Q: The target is an RNA polymerase sigma factor, or possibly one domain of it, with this sequence: MEMEQTFIEKCNHDELDYVIKDYWQDVWNYSFIITKDPHLSDDITQDVFIKVFKNWNSFRKESSIKTWILKITRNTAINYLKSSYFKRISLIGFFSDDKQSLSAEQEFFNQEEMNEVWKVVLKLPKKHREIIILDAKYELSYEEMAETLGVSIGTVKSRLSRARSKVSKLIGEGSSDEQ

The starting minibinder is: SSKPLTKAEEKLISFMESIAASLLKEAENNPERKEKLEEAAEEIYEIIDEIKTDPNIKAKDVQGDFVEVLFDLSN

Folding the sequences together gives this model.
């Protein structure tokens, strides 16, 4: 079919290469915030960019490229977690050990300037970890966060307020000026 | 404001409320884990409130959040 060859040849491979280079680390970091598992994060990142390629021509630019990619990242990561949750129920915490390795946390932190805050964030529930990274690292607006998470702006505001409060509590409990 | 709930959402909420109540009861009898059990119950009630108030949230989409709360309790 002539359309298949012509369509493939009309794809802007240089533009997609820049997208991969610009967003690979962001996708990996968000995947890690969601799953706390570096091996899942590697797999999720690869799958995300496959989906970006497949859907590039469907991207309507109703949102930023960053928001669009982060939404794909979240949806992909949640699907991996659903499969992992069934295995966890059957295998009595097998995946928890893999997610807690110091090497995996060190790989994430080597790319972040505020390691101590992110150590605290990793202790929070998933939905609070997500709202913090979207706000603090990716600097999404409330509307962009709502789109990425698939929730209302009211939910974004309430989650962010609760997540910030939990971070403040944990930092105040575990830190002192002598450090 | 609240939204109309489907029958599936009502059943899921009832189940989650039962689990949260059991966690709070266990917290009264388990001082070492009291704070962790109470935080888990609070997170479950947050999920319930979001299902009740956010028209974009579907009950099937939050099952993973609920399961994660339970797994975090296991350690």
């Amino acid at each position: 079919m002539e359309m298949e060859q012509t369509f493939i040849e009309k794809c802007n491979h240089d533009e997609l290469d820049y997208v991969i280079k610009d967003y690979w680390q962001d996708v990996w970091n968000y995947s890690f915030i969601i799953t706390k598992d570096p091996h899942l994060s590697d797999d999720i990142t690869q799958d995300v960019f496959i989906k970006v390629f497949k859907n590039w021509n469907s991207f309507r630019k109703e949102s930023s490229i960053k928001t669009w990619i982060l939404k794909i990242t979240r949806n992909t990561a949640i699907n991996y977690l659903k499969s992992s949750y069934f295995k966890r129920i059957s295998l009595i915490g097998f995946f928890s050990d893999d997610k807690q390795s110091l090497s995996a946390e060190q790989e994430f932190f080597n790319q972040e300037e505020m390691n101590e805050v992110w150590k605290v964030v990793l202790k929070l529930p998933k939905k609070h970890r997500e709202i913090i990274i979207l706000d603090a690292k990716y600097e999404l607006s409330y509307e962009e966060m709502a789109e990425t998470l698939g929730v209302s702006i009211g939910t974004v505001k309430s989650r962010l307020s609760r997540a910030r409060s939990k971070v403040s509590k944990l930092i105040g409990e575990g830190s002192s000026d002598e450090q | 404001s609240s939204k109309p709930l489907t029958k599936a959402e009502e059943k899921l909420i009832s189940f989650m409320e039962s689990i949260a109540a059991s966690l709070l009861k266990e917290a009264e009898n388990n001082p070492e884990r009291k704070e962790k059990l109470e935080e888990a119950a609070e997170e479950i009630y947050e999920i319930i409130d979001e299902i009740k108030t956010d028209p974009n949230i579907k009950a099937k989409d939050v099952q993973g959040d609920f399961v994660e709360v339970l797994f975090d309790l296991s350690n």

A: The structures and all effects on binding are computed predictions, with no experiment behind them.

Q: What does G64L do in the binder's third helix?

A: It is predicted to strengthen binding, and this design becomes the baseline. The starting binder has no reliable placement on the target, whereas L64 settles against the target's I78, L81, K82 and Y85. Glycine has no side chain to offer this largely nonpolar patch, so leucine probably supplies an anchor, and it may also steady the helix.

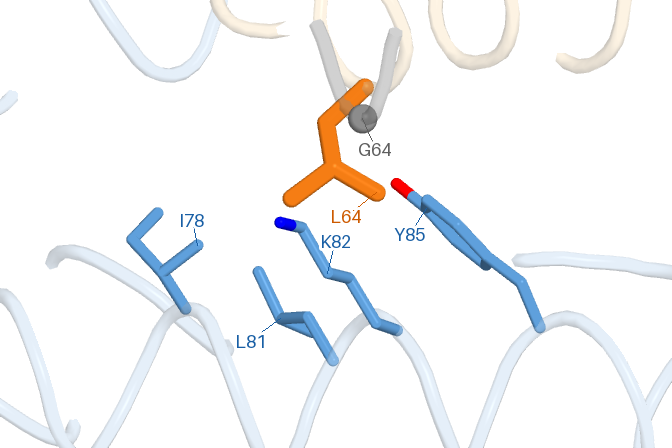
G64L beside target I78, L81, K82 and Y85, with the old side chain gray, the new one orange and target residues blue, as in all close-ups. Dashes in these pictures mark polar contacts in a single prediction; a bond that most other predictions lack is treated as absent in the text.

Q: How does I47E/E50Y in helix 2 fare?

A: Predicted binding is much weaker. In the baseline, I47 only grazes the target's K127, while E50 forms salt bridges with K127 and R159 and rests against T155. The new design has no dependable pose. Losing the acid between two basic residues is a plausible cause, though I47E may contribute.

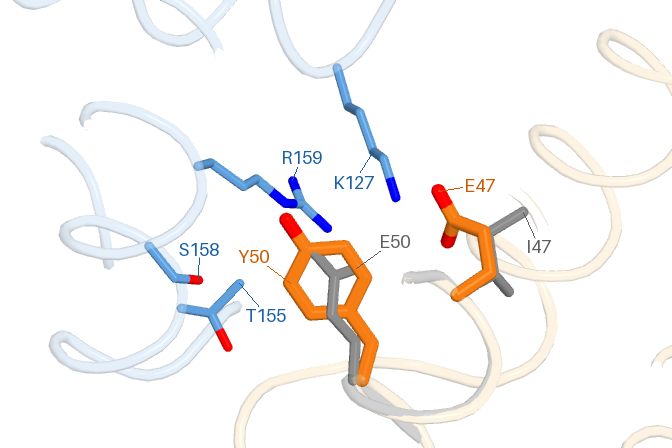
I47E/E50Y overlaid on the earlier pose, near target K127, T155 and R159.

Q: And E50L/E68R, across helices 2 and 3?

A: The pair is predicted to be very harmful, leaving the binder's placement uncertain. Leucine cannot replace the salt bridges of E50. The binder's E68 lies against target P125 and K126, hydrogen-bonds to the K126 backbone and pairs with R129, so arginine there would bring positive charge to a positive site. Either substitution could be responsible.

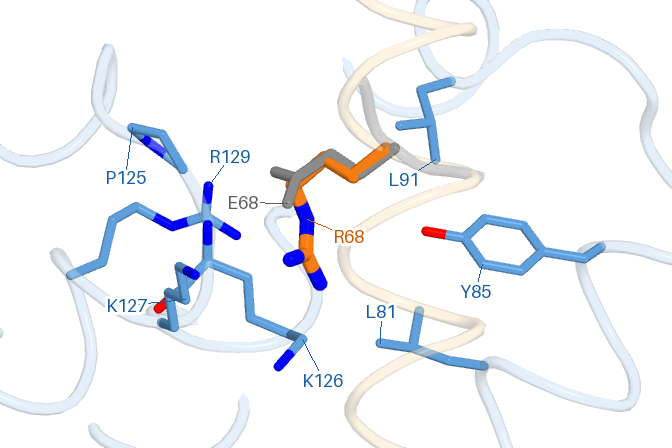
E50L/E68R overlaid on the earlier pose, showing R68 near target P125, K126 and R129.

Q: What happens with L64Y?

A: Predicted binding is reduced, so leucine stays. Tyrosine touches the target's K82 and F86 but gives up I78, L81 and Y85. The binder's E68 gains a hydrogen bond to target Y85, yet E43, E46 and D65 lose salt bridges to target K166, K127 and K126, respectively. The ring seems to fit the patch less well and to shift the binder.

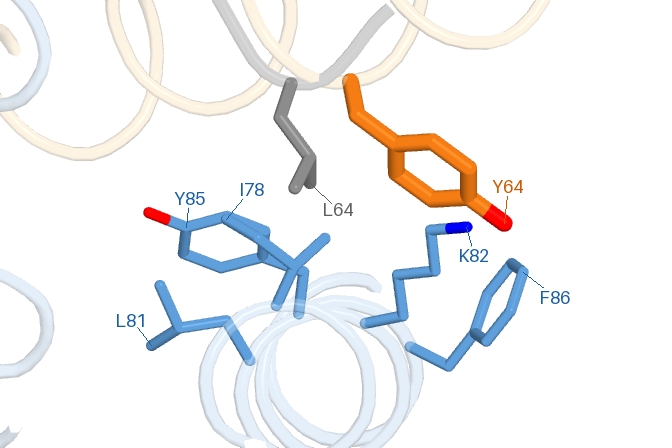
L64Y with target I78, L81, K82, Y85 and F86.

Q: What about K60E in helix 3?

A: It is predicted to be helpful and joins the baseline. The contacts do not explain this: neither side chain touches the target consistently, and the binder's E68 stops packing against target K126. Replacing a positive charge with a negative one may simply suit a surface rich in lysine and arginine.

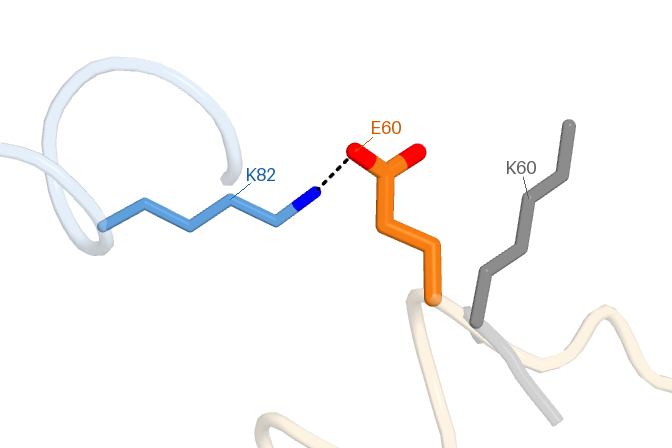
K60E and the target's K82.

Q: How does E46Q/E60D compare?

A: Predicted binding is weaker. In helix 2, E46 forms salt bridges with target K127 and R162 and a hydrogen bond with H128, while neutral Q46 only leans on R162. D60 gains a salt bridge to target K82, and the binder's E43 a hydrogen bond to H128. The charge lost at 46 may outweigh these gains, but neither substitution appears alone.

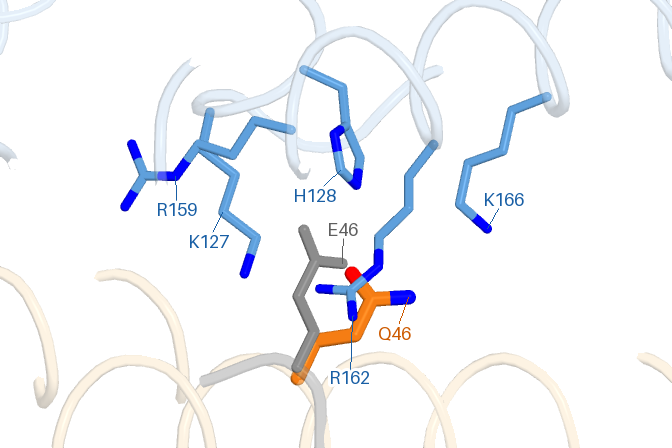
E46Q/E60D, showing position 46 among target K127, H128 and R162.

Q: What comes of E43Y/D61E, in helices 2 and 3?

A: Predicted binding is improved, and both are carried forward. Y43 gives up glutamate's salt bridge to target K166 but spreads its packing from P125 to K127 and H128, a surface that can suit a flat ring. E61, one carbon longer than aspartate, reaches target R74 for a salt bridge where D61 has no lasting contact. The binder's E50 and E68 also add packing against target R159 and K126. The credit cannot be divided between the two substitutions.

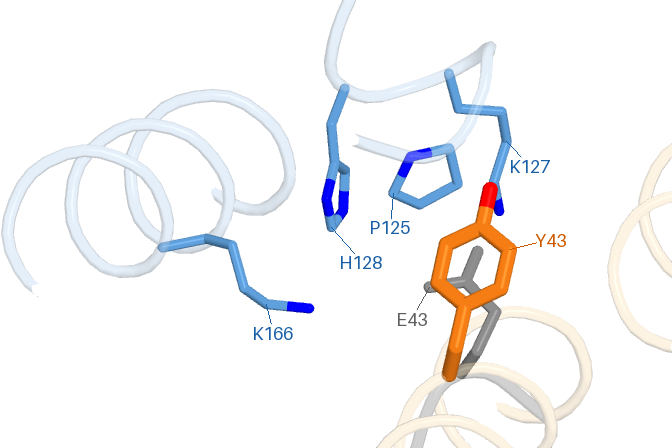
E43Y/D61E, showing position 43 with target P125, K127, H128 and K166.

Q: What does I57F do in the loop between those helices?

A: It is predicted to weaken binding. I57 brushes the target's V151 and R159, but the larger ring finds no regular partner. The binder's D54 gains contact with V151 while losing its hydrogen bond to target S152, and E50 no longer packs against R159. The extra bulk probably disturbs how the loop sits.

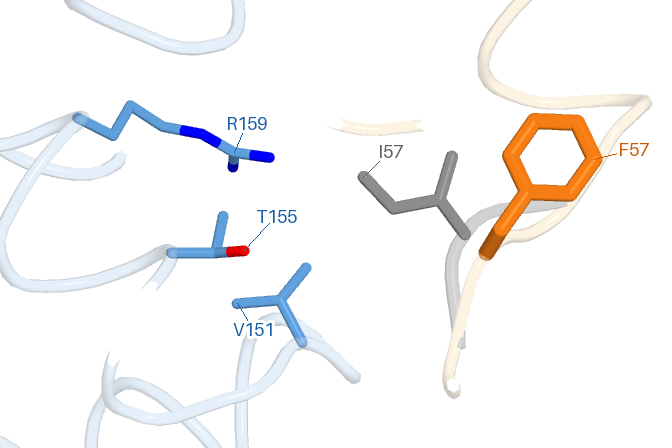
I57F near target V151, T155 and R159.

Q: And E68Q?

A: Predicted binding is sharply reduced. Glutamine is about the size of glutamate but uncharged, and it makes only glancing contact with target Y85 and K126. The R129 salt bridge, the hydrogen bond to the K126 backbone and the packing on P125 all disappear. This single substitution suggests that the negative charge holds the side chain in its site.

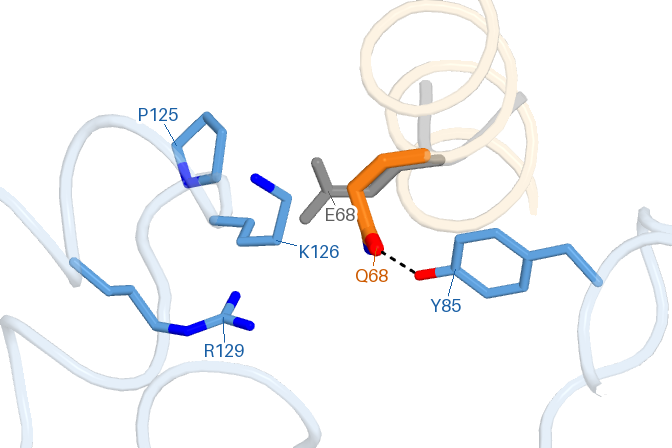
E68Q with target Y85, P125, K126 and R129.

Q: How does E50S/E61R turn out?

A: It is predicted to weaken binding greatly, and no trustworthy pose emerges. Serine is too short and lacks the charge to bridge target K127 and R159 as E50 does. Arginine at 61 would repel R74, the target residue that E61 pairs with. Both plausibly hurt.

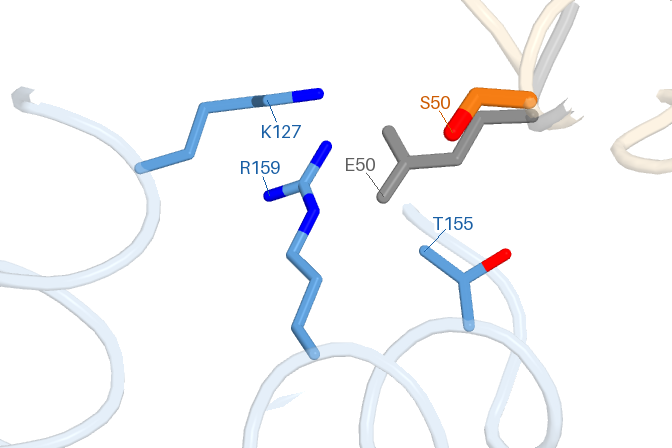
E50S/E61R overlaid on the earlier pose, showing position 50 near target K127, T155 and R159.

Q: What about V67I in helix 3?

A: Predicted binding is essentially unchanged, and the baseline keeps valine. Both branched, nonpolar side chains sit against the target's Y85 and I89, so the added carbon appears to bring little.

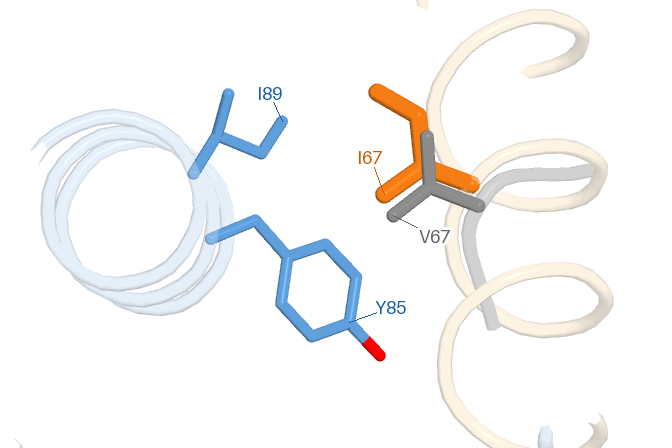
V67I against target Y85 and I89.

Q: And F71Y, a turn further along?

A: It is predicted to be harmless, though without enough benefit to be kept. F71 rests on the target's R88, and Y71 rests on I89 instead. The hydroxyl makes no evident hydrogen bond, and one packing contact seems about as useful as the other.

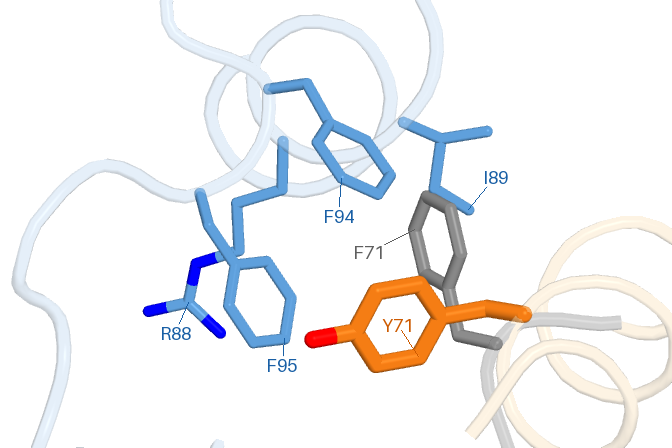
F71Y near target R88 and I89.

Q: What is the effect of I47W/E50M?

A: Predicted binding is far weaker, with no well-defined placement. Tryptophan adds bulk where I47 just skims target K127. Methionine has the reach of E50 but cannot form its salt bridges to K127 and R159. Every design lacking an acid at 50 loses its pose, although each also carries a second substitution.

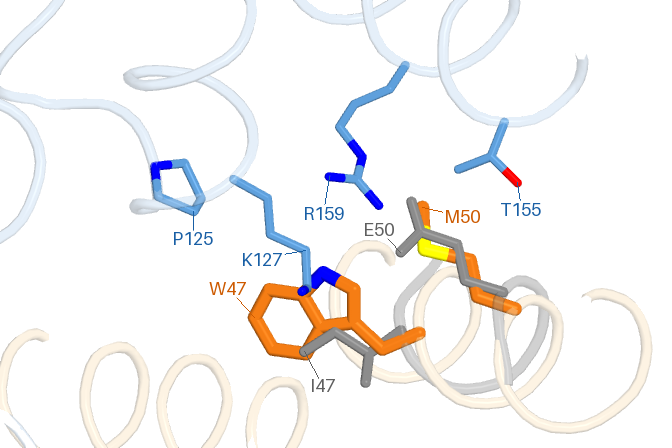
I47W/E50M overlaid on the earlier pose, near target P125, K127, T155 and R159.

Q: How about E46Y?

A: It is predicted to be very harmful. Tyrosine packs against target K127, H128 and R162, but the hydrogen bond to H128 and salt bridge to R162 are gone. Elsewhere on the binder, D49 loses its own bridge to R162 and E50 leaves target T155, while E42 and D65 gain bridges to R162 and K127. Together with the Q46 design, this suggests that the site needs an acid more than a broad packing surface.

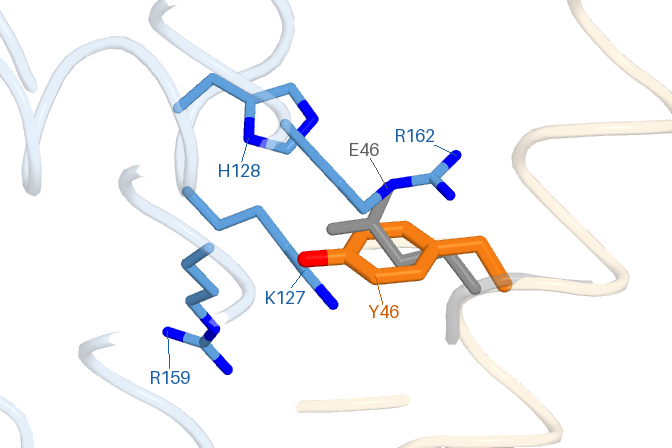
E46Y among target K127, H128, R159 and R162.

Q: What does E39D/F71L do, in helices 2 and 3?

A: Predicted binding is stronger, making this the baseline. E39 hardly reaches the target's K169, whereas the shorter D39 forms a salt bridge with K166. L71 keeps phenylalanine's contact with target R88 and adds Y85, perhaps because a branched side chain nestles there more easily. The binder's D65 also gains a bridge to target K127. Either substitution, or both, may account for the gain.

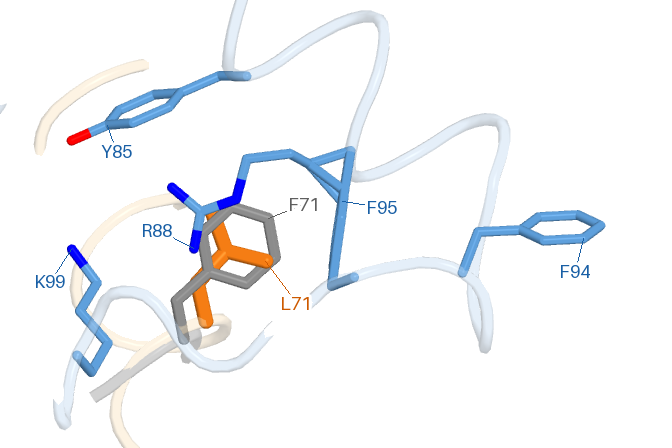
E39D/F71L, showing position 71 with target Y85 and R88.

Q: And E50D/V67R?

A: Predicted binding is greatly reduced. D50 keeps the salt bridges to target K127 and R159 but loses the packing on T155 and R159. R67 abandons valine's nonpolar contacts with target Y85 and I89 and adds positive charge near a basic surface. The binder's Y43 and D65 also lose touch with K127, though E46 gains contact there and E42 pairs with target K166. Retaining the charge at 50 is evidently not enough here, but the two effects cannot be separated.

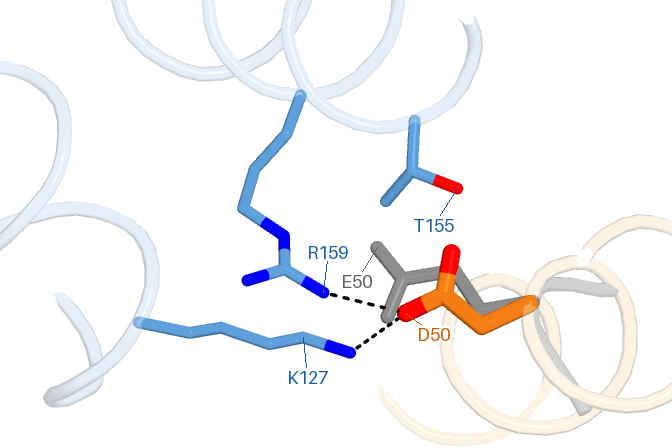
E50D/V67R, showing position 50 with target K127, T155 and R159.

Q: Which design is best overall?

A: The one carrying E39D/E43Y/K60E/D61E/G64L/F71L. Its predicted binding is much stronger than that of the starting binder, and its interface is modelled with confidence. Its sequence is: SSKPLTKAEEKLISFMESIAASLLKEAENNPERKEKLEDAAEYIYEIIDEIKTDPNIKAEEVQLDFVEVLLDLSN

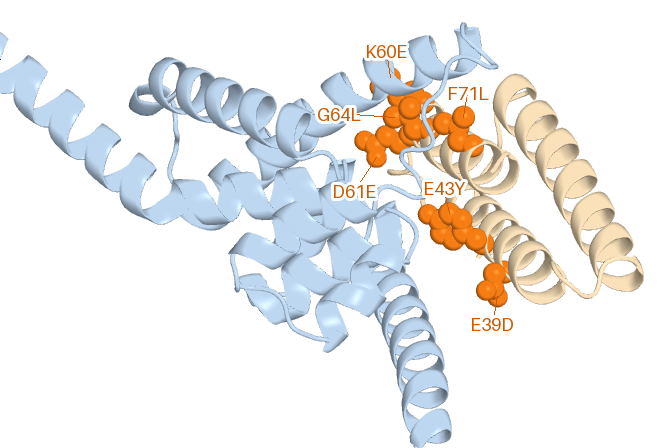
The whole final complex, with the target pale blue, the binder pale orange and side chains that differ from the start as orange spheres.

Q: What does this target want from a binder?

A: The predictions favor acids facing its basic residues, alongside well-fitted nonpolar side chains. The clearest needs are the binder's E46 at target H128 and R162, and E68 at K126 and R129. E50, at target K127 and R159, also looks central, though it never changes alone. Around them, the binder's E35, D39, D49, E60, E61 and D65 pair with target K169, K166, R162, K82, R74 and K126/K127, respectively.

For packing, the predictions favor leucine at binder position 64, against target I78, K82 and Y85, and valine or isoleucine at 67, against Y85 and I89. The best design adds L71 on target Y85 and R88, and Y43 across P125, K127 and H128. In the binder's loop, D54 hydrogen-bonds to target S152 and T155, while N56 and I57 rest on V151.

The predictions argue against removing the acids at binder positions 46, 50 and 68, or placing aromatic rings at 57 and 64. Arginine at 61, 67 or 68 also looks unfavorable, although each appears only with a second substitution.